Interviewer: The target is an MxaD family protein from Mycobacteriales.

Target sequence: MARYIEETVFEAPRNVVYQLFADREGYSEFLPFTVKLVRPGATERQGVGAVHRIGVGPVGVKEEIIELVDGERIQYRVVGGLPVRSHIGTITLTDHPRGTAVHYSMESTPLIPVPDAVMVWVLRQSMSSLVVGAGREAARRGAAGRT

Starting binder sequence: KNPLKRKLIKLLELLLKILKKYKKIVKNAGGGDDGAKVKAEFSQPLARAAWVAIHLYARIYNESRDDDDDDDDDDDEIKEIRRLLLRFLAEIAR

A model of the two together, with the target as the first chain:
Amino acid sequence: MARYIEETVFEAPRNVVYQLFADREGYSEFLPFTVKLVRPGATERQGVGAVHRIGVGPVGVKEEIIELVDGERIQYRVVGGLPVRSHIGTITLTDHPRGTAVHYSMESTPLIPVPDAVMVWVLRQSMSSLVVGAGREAARRGAAGRT
Amino acid sequence: KNPLKRKLIKLLELLLKILKKYKKIVKNAGGGDDGAKVKAEFSQPLARAAWVAIHLYARIYNESRDDDDDDDDDDDEIKEIRRLLLRFLAEIAR
Repeated sequence: MARYIEETVFEAPRNVVYQLFADREGYSEFLPFTVKLVRPGATERQGVGAVHRIGVGPVGVKEEIIELVDGERIQYRVVGGLPVRSHIGTITLTDHPRGTAVHYSMESTPLIPVPDAVMVWVLRQSMSSLVVGAGREAARRGAAGRT
Repeated sequence: KNPLKRKLIKLLELLLKILKKYKKIVKNAGGGDDGAKVKAEFSQPLARAAWVAIHLYARIYNESRDDDDDDDDDDDEIKEIRRLLLRFLAEIAR
């Protein structure tokens, strides 16, 4: 089992940051990902139980939303498209003087033995472009709300 | 069987070259917004390549468990895969 954690501050109110991460179909507007809803959530379209396919070229993963706490936490798991026994992502949001403190963790257990250092490196690369792109978009939306 | 191991060896060699180039590019870009853009541009291709390599290794690992009769060619290719993984780890540590 390998774990990677990113902690950073997005320059936007917590509700803006939460909505940015919760509206996964919107990722294509500010990230180099194609996201399609494969199965709607039980009560809300992109809520708990929703499954998205997130694609980059010929590679795509299916992720299921397993927990939403409005304005505070989003948790999902991989349900297809990666060679893992388990992969869980958790985003936790708290208030910060400059906007929102974002704690994003990924935990992954590959199907075969892979050295932990290799897995941590892979997780960091997977998370990096998402966090950078989301942070820029959050700042843009936060600035637009102030004007 | 052997084509999958050969494909994994080639993929691991390419991944190592890309990792070395990535580290050089990131180091030259420095910090700040420009450095963050360079990181983002290269992170996803590297992550995709690494996941594909892990997937191919999983397939080879499962297939070799079904074939208990060892072959010198299979042992040599498995040794090369392990060697490349160790070099990859060393490059990460640097």

Designer: Every structure and outcome here is a computational prediction, and none is an assay result.

Interviewer: The first candidate is L89A. Leu89, in the binder's third helix, rests on the target's Pro115, Ala117 and Val118. Would the edit help or hurt?

Designer: Help, by prediction, so it becomes the working design. Alanine only grazes target Ala117 and Val118, while binder His55 gains target Leu82. Perhaps the smaller side chain lets the helices settle more comfortably.

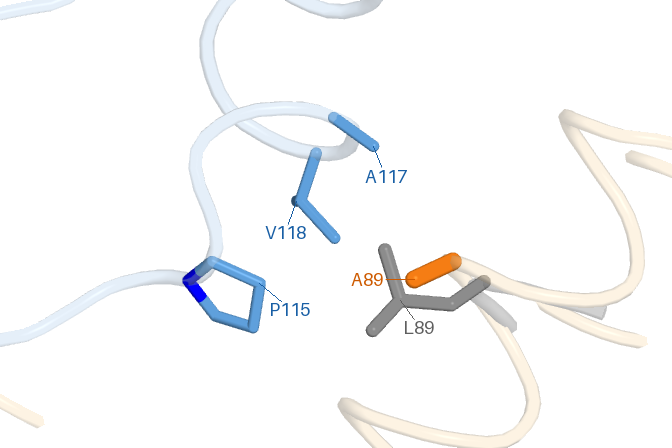
L89A beside target Pro115, Ala117 and Val118, with the old side chain gray, the new one orange and target residues blue. In every panel, a dashed line is a polar contact in that particular model; only those that persist from model to model count as bonds in the text.

Interviewer: Take L19F, W51M and I54H together. In the first helix, Leu19 touches target Trp121. In the second, Trp51 covers target Leu82, Pro83, Val84, Met119 and Val122 and hydrogen-bonds to Ser126, while Ile54 meets Pro83 and Val114. How does this compare with the working design?

Designer: Its predicted affinity falls short, and no reliable pose emerges. Losing tryptophan's broad ring or putting polar histidine against a greasy patch could be responsible, but the edits cannot be separated.

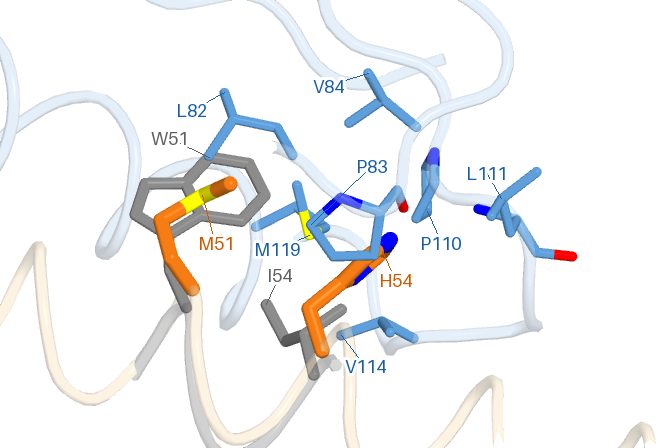
W51M and I54H, laid onto the earlier pose, near target Leu82, Pro83, Val84, Val114 and Met119.

Interviewer: Ala58, in the second helix, touches target Ile112. True or false: A58V weakens binding.

Designer: True, it is predicted to be weaker. The model cannot place it confidently, but valine's branched side chain may crowd a close fit, and it suits helices less than alanine does.

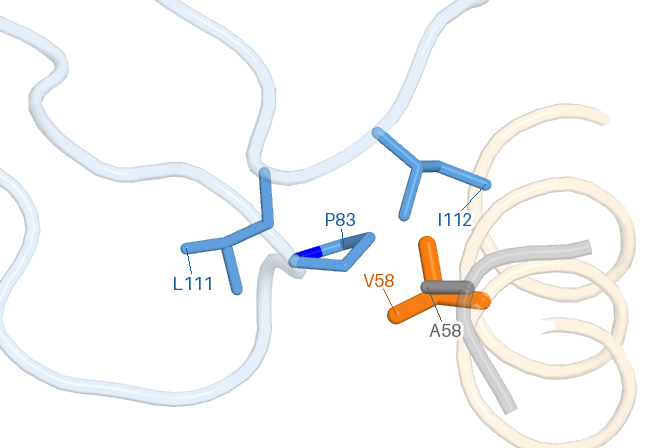
A58V near target Pro83, Leu111 and Ile112.

Interviewer: Will A58L, replacing that same alanine against target Ile112, let the binder engage more strongly?

Designer: No, far less strongly in the prediction, again without a dependable pose. Leucine is comfortable in helices, so lack of room is the likelier explanation for both results.

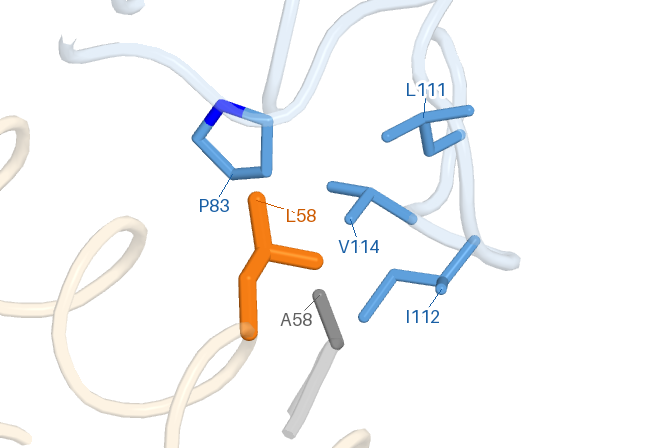
A58L near target Pro83, Leu111, Ile112 and Val114.

Interviewer: Neighboring Tyr57 also lies against target Ile112. Would Y57T help or hurt?

Designer: Hurt, by a large predicted margin. The pose is uncertain, but threonine is probably too short to replace the ring's cover over that hydrophobic loop residue.

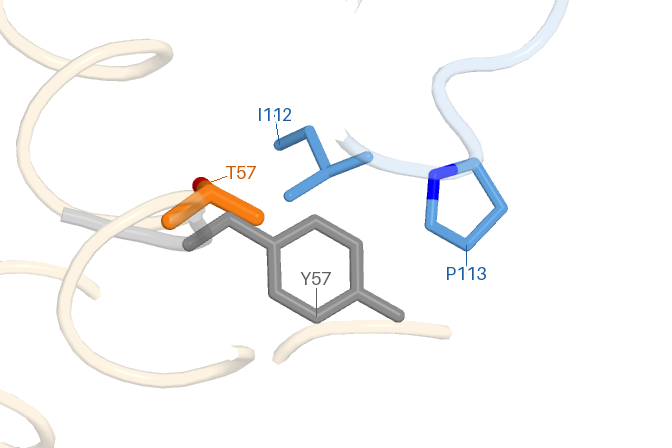
Y57T beside target Ile112 and Pro113.

Interviewer: Consider L46D, H55R and Y61F, all in the second helix. Leu46 touches target Trp121, His55 meets Leu82 and Pro83, and Tyr61 meets Ile112 and Pro113. How does this candidate compare?

Designer: Its computed affinity falls far short, with no trustworthy pose. Charged side chains on nonpolar surfaces are plausible culprits, since they must shed water to pack there, though no edit is isolated.

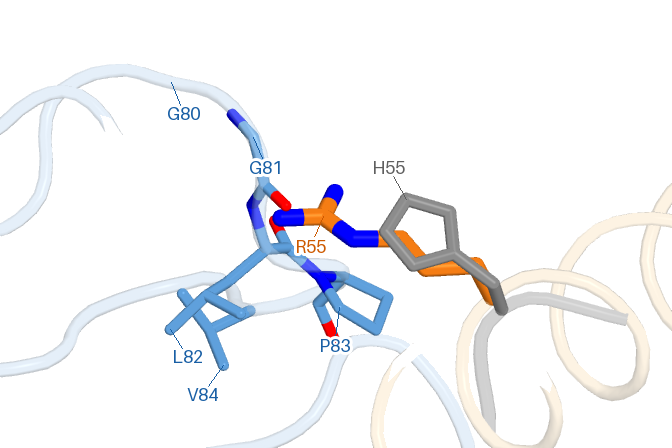
H55R, laid onto the earlier pose, near target Gly81, Leu82 and Pro83.

Interviewer: Leu85, in the third helix, rests on target Pro115. True or false: L85H weakens binding.

Designer: True, modelled binding weakens and the placement is unclear. Histidine's polar ring probably suits this nonpolar spot less well than leucine.

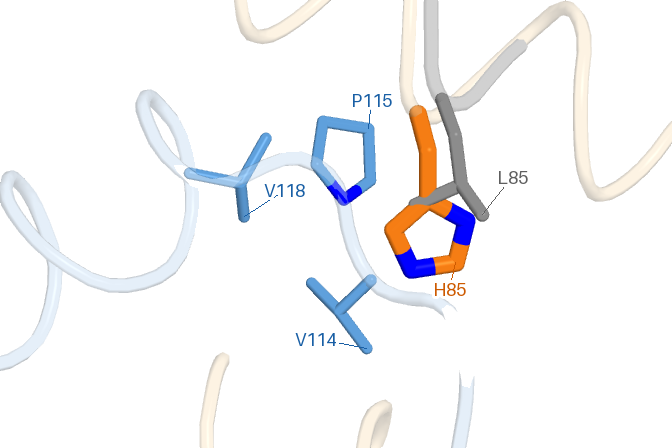
L85H near target Val114, Pro115 and Val118.

Interviewer: The binder's Arg82, in the same helix, has no stable contact with the target. Will R82Y make it engage more strongly?

Designer: Yes, much more strongly by prediction, and it joins L89A in the working design. Tyr82 packs against target Pro113 and Pro115. Binder Tyr57 now touches Pro113 and hydrogen-bonds to its backbone, and binder Gln44 reaches target Pro32. Aromatic rings stack well on proline, so the two tyrosines probably grip this loop together.

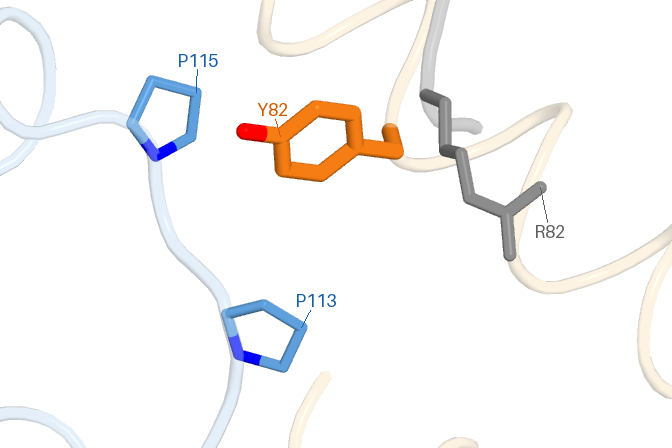
R82Y beside target Pro113 and Pro115.

Interviewer: Now A47M, I54F and L85F. Ala47, in the second helix, sits against target Gln125 and Ser126, Ile54 now touches Pro83 and Val122, and Leu85 touches Pro115. Would these help or hurt?

Designer: Hurt badly, says the prediction, which offers no secure pose. Enlarging all three side chains may overfill the interface, but that does not show that each is harmful alone.

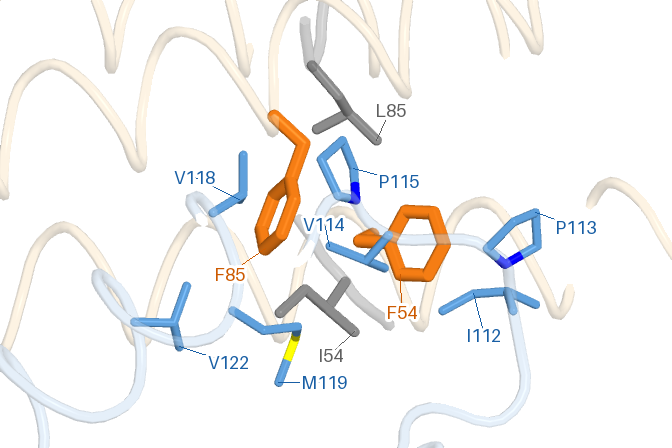
I54F and L85F, laid onto the earlier pose, near target Val114, Pro115, Val118, Met119 and Val122.

Interviewer: How does a candidate with Y61V, Y82F and F88N compare? Tyr61 touches target Ile112 and Pro113, Tyr82 touches Pro113 and Pro115, and Phe88, in the third helix, touches Val118 and Trp121.

Designer: It falls well below the working design in predicted affinity, and its pose is unresolved. Removing the rings at 61 and 88 plausibly costs more than losing the hydroxyl at 82, but their shares are unknown.

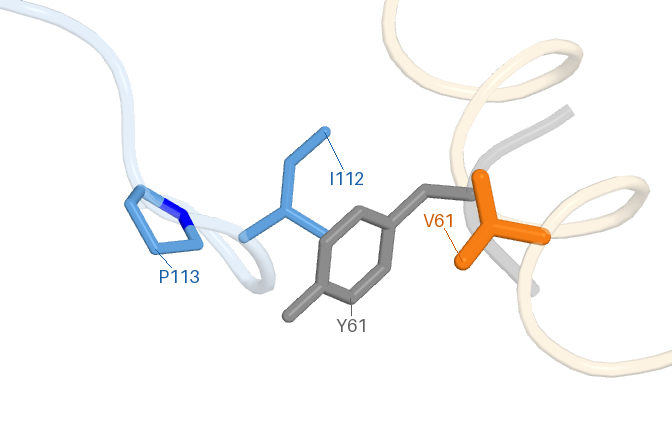
Y61V beside target Ile112 and Pro113.

Interviewer: Trp51 currently packs against target Leu82, Val84, Met119 and Val122 and hydrogen-bonds to Ser126. True or false: W51I weakens binding.

Designer: True, it is expected to be much weaker, with no convincing pose. Being hydrophobic seems insufficient here: isoleucine cannot span the same surface or donate that hydrogen bond.

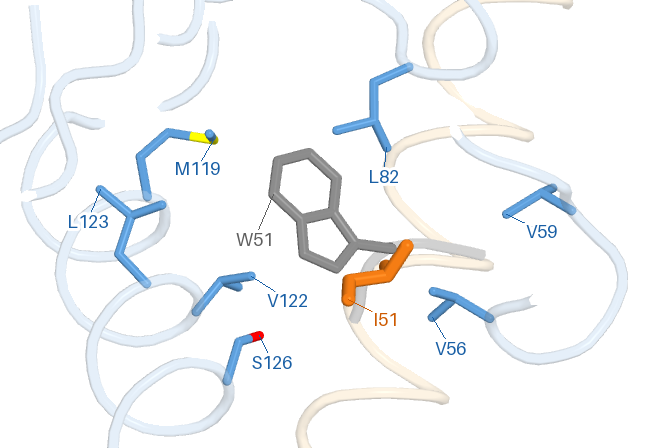
W51I near target Leu82, Met119, Val122 and Ser126.

Interviewer: Phe88 lies against target Val118 and Trp121. Will F88L let the binder engage more strongly?

Designer: No, predicted binding drops sharply. Leucine keeps Val118 but loses Trp121, and binder Tyr57 stops packing on target Pro113. The phenyl ring's reach and aromatic contact with tryptophan appear to matter.

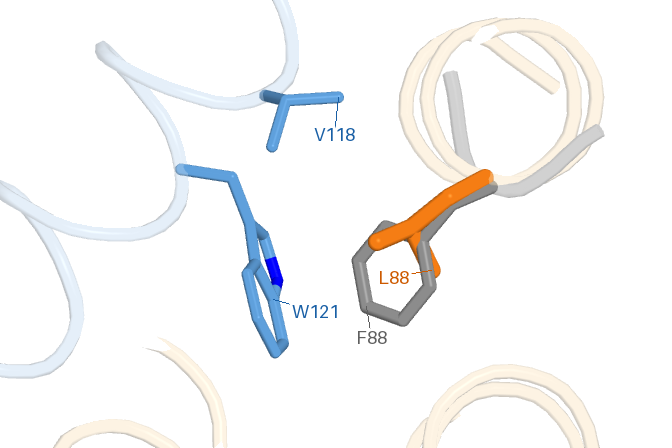
F88L beside target Val118 and Trp121.

Interviewer: Ser43, in the second helix, touches and hydrogen-bonds to target Gln125. Would S43G help or hurt?

Designer: Hurt, and heavily, in the model. Glycine hardly reaches Gln125, and binder Gln44, Ala47 and Ala50 lose target Pro32, Ser126 and Val122, respectively. Removing the hydrogen bond and making the helix more flexible probably loosens the whole stretch.

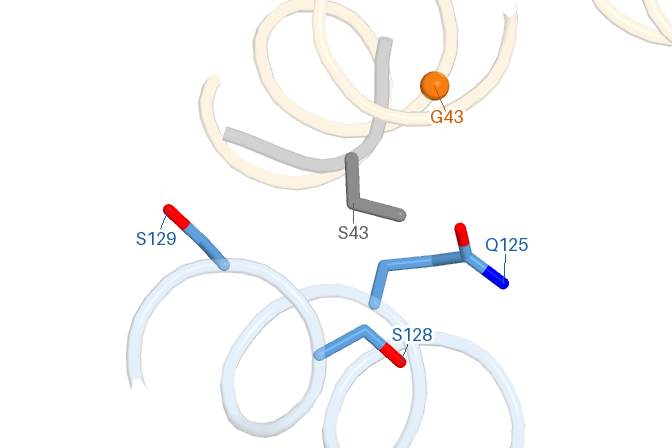
S43G near target Gln125, Ser128 and Ser129.

Interviewer: A turn earlier, Ala40 touches target Val132. How does A40M compare with the working design?

Designer: It matches it closely in predicted affinity and is not kept. Methionine retains Val132 and adds target Ser129 and Gly133, while binder Gln44 gains target Phe33. There seems to be room here, but extra contact brings no clear reward.

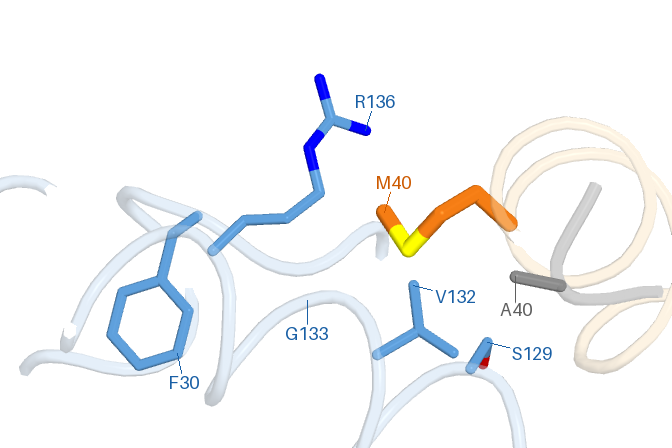
A40M near target Ser129, Val132, Gly133 and Arg136.

Interviewer: Tyr61 rests on target Ile112 and Pro113. True or false: Y61W weakens binding.

Designer: True, computed binding is far weaker. Tryptophan keeps both contacts, but binder Tyr57 loses its packing and backbone hydrogen bond with target Pro113. Binder Ile54 also loses target Val122, although Gln44 gains Phe33. The larger ring probably disturbs its neighbors' fit.

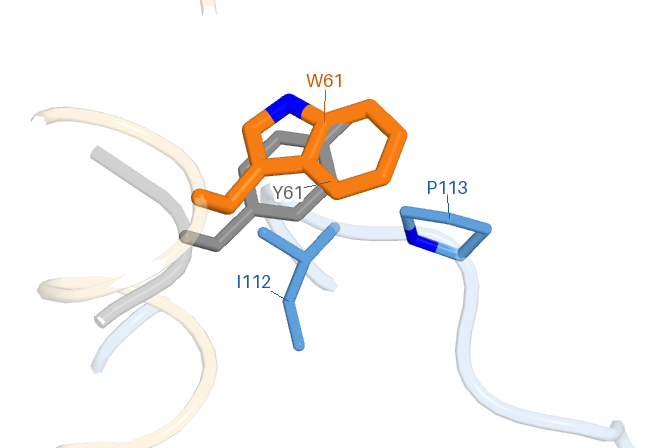
Y61W beside target Ile112 and Pro113.

Interviewer: Take R48V, I54M and Y57T, in the second helix. Arg48 touches target Val56, Ile54 meets Pro83 and Val122, and Tyr57 covers Ile112, Pro113 and Val114 while hydrogen-bonding to the Pro113 backbone. Will this candidate engage more strongly?

Designer: No, much less strongly by prediction, and it has no settled pose. Y57T was already very costly alone and could account for this, leaving the other edits unjudged.

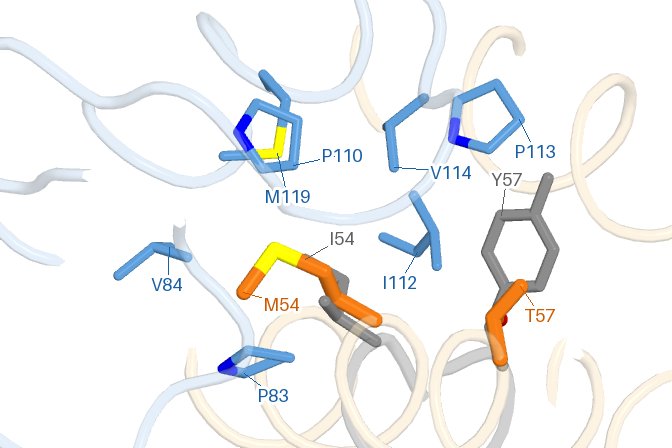
I54M and Y57T, laid onto the earlier pose, near target Pro83, Ile112, Pro113 and Val114.

Interviewer: Consider I54F, H55N and R65K, along the same helix. Ile54 touches target Pro83 and Val122. His55 touches target Leu82 and Pro83 and hydrogen-bonds to the Gly81 backbone, while Arg65 makes no lasting contact. Would these help or hurt?

Designer: Help, the prediction says, and all three enter the working design. Phe54 keeps both contacts and adds target Ile112, Val114 and Met119. Asn55 retains the hydrogen bond and Pro83, and Lys65 makes no steady contact. Binder Tyr82 and Leu85 gain target Val114, Ala58 loses Ile112, and Gln44 trades Pro32 for Phe33.

Phenylalanine may fill a hydrophobic hollow, but the credit belongs to the set. I54F also appeared in a much poorer candidate, alongside A47M and L85F, so its surroundings seem to matter.

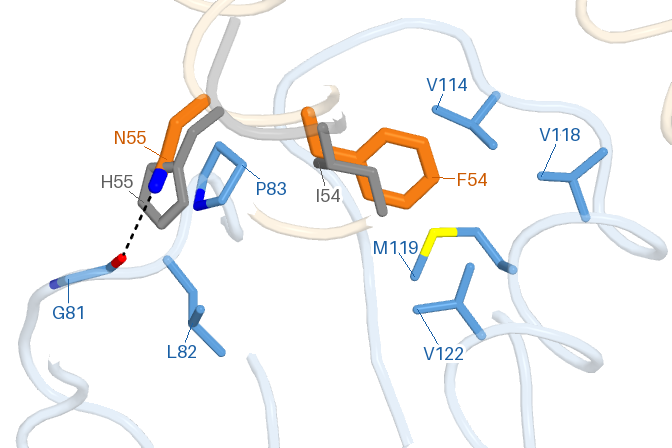
I54F and H55N near target Gly81, Pro83, Val114, Met119 and Val122.

Interviewer: How does a candidate with L19F, A47M and R48I compare? Leu19 touches target Trp121, Ala47 meets Gln125 and Ser126, and Arg48 meets Val56.

Designer: It falls far short in predicted affinity. Phe19 and Ile48 keep their partners, while Met47 trades target Gln125 for Phe33. Binder Trp51 loses target Pro83 and Val84 and gains Gly60, Ser43 stops packing on Gln125, and Ala58 regains Ile112. Methionine may push the helix out of place, though it is never tried alone.

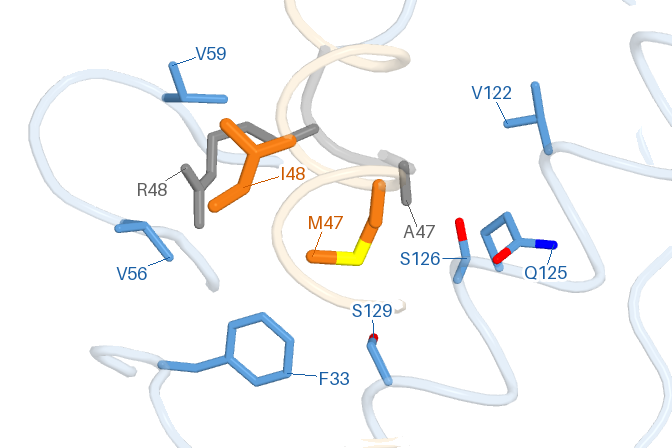
A47M and R48I near target Phe33, Val56, Gln125 and Ser126.

Interviewer: Which design comes out best overall?

Designer: The one carrying L89A, R82Y, I54F, H55N and R65K. Its predicted binding is far better than the starting design's, and its interface is modelled with confidence.

Final sequence: KNPLKRKLIKLLELLLKILKKYKKIVKNAGGGDDGAKVKAEFSQPLARAAWVAFNLYARIYNESKDDDDDDDDDDDEIKEIYRLLLRFAAEIAR

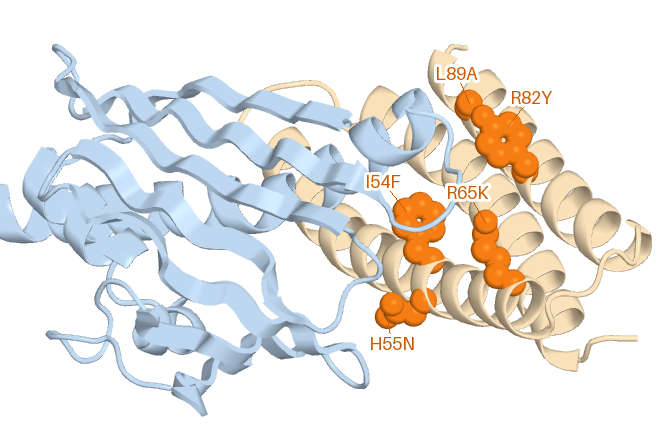
The whole final complex, with the target pale blue, the binder pale orange and side chains that differ from the start as orange spheres.

Interviewer: What does this target want from a binder?

Designer: The predictions favor aromatic side chains fitted to its hydrophobic loops and the adjoining helix. Binder Trp51 and Phe54 bridge target Pro83 and Val122, with Trp51 also hydrogen-bonding to Ser126. Binder Tyr57, Tyr61 and Tyr82, helped by Leu85, hold the target loop from Ile112 to Pro115. Binder Phe88 meets target Trp121, which Leu19, Leu46 and Ile92 also cover.

Polar groups appear to fit where they have partners, as binder Ser43 has in target Gln125 and Asn55 in the Gly81 backbone. Alanine is favored at binder positions 58 and 89, and possibly 47, while position 40 tolerates methionine.

The predictions argue against replacing the binder's rings at 51, 57 or 88 with smaller side chains, enlarging Ala58 or Tyr61, and placing glycine at 43 or histidine at 85. Added bulk looks most useful where it reaches uncovered nonpolar surface without displacing its neighbors, as Tyr82 appears to do.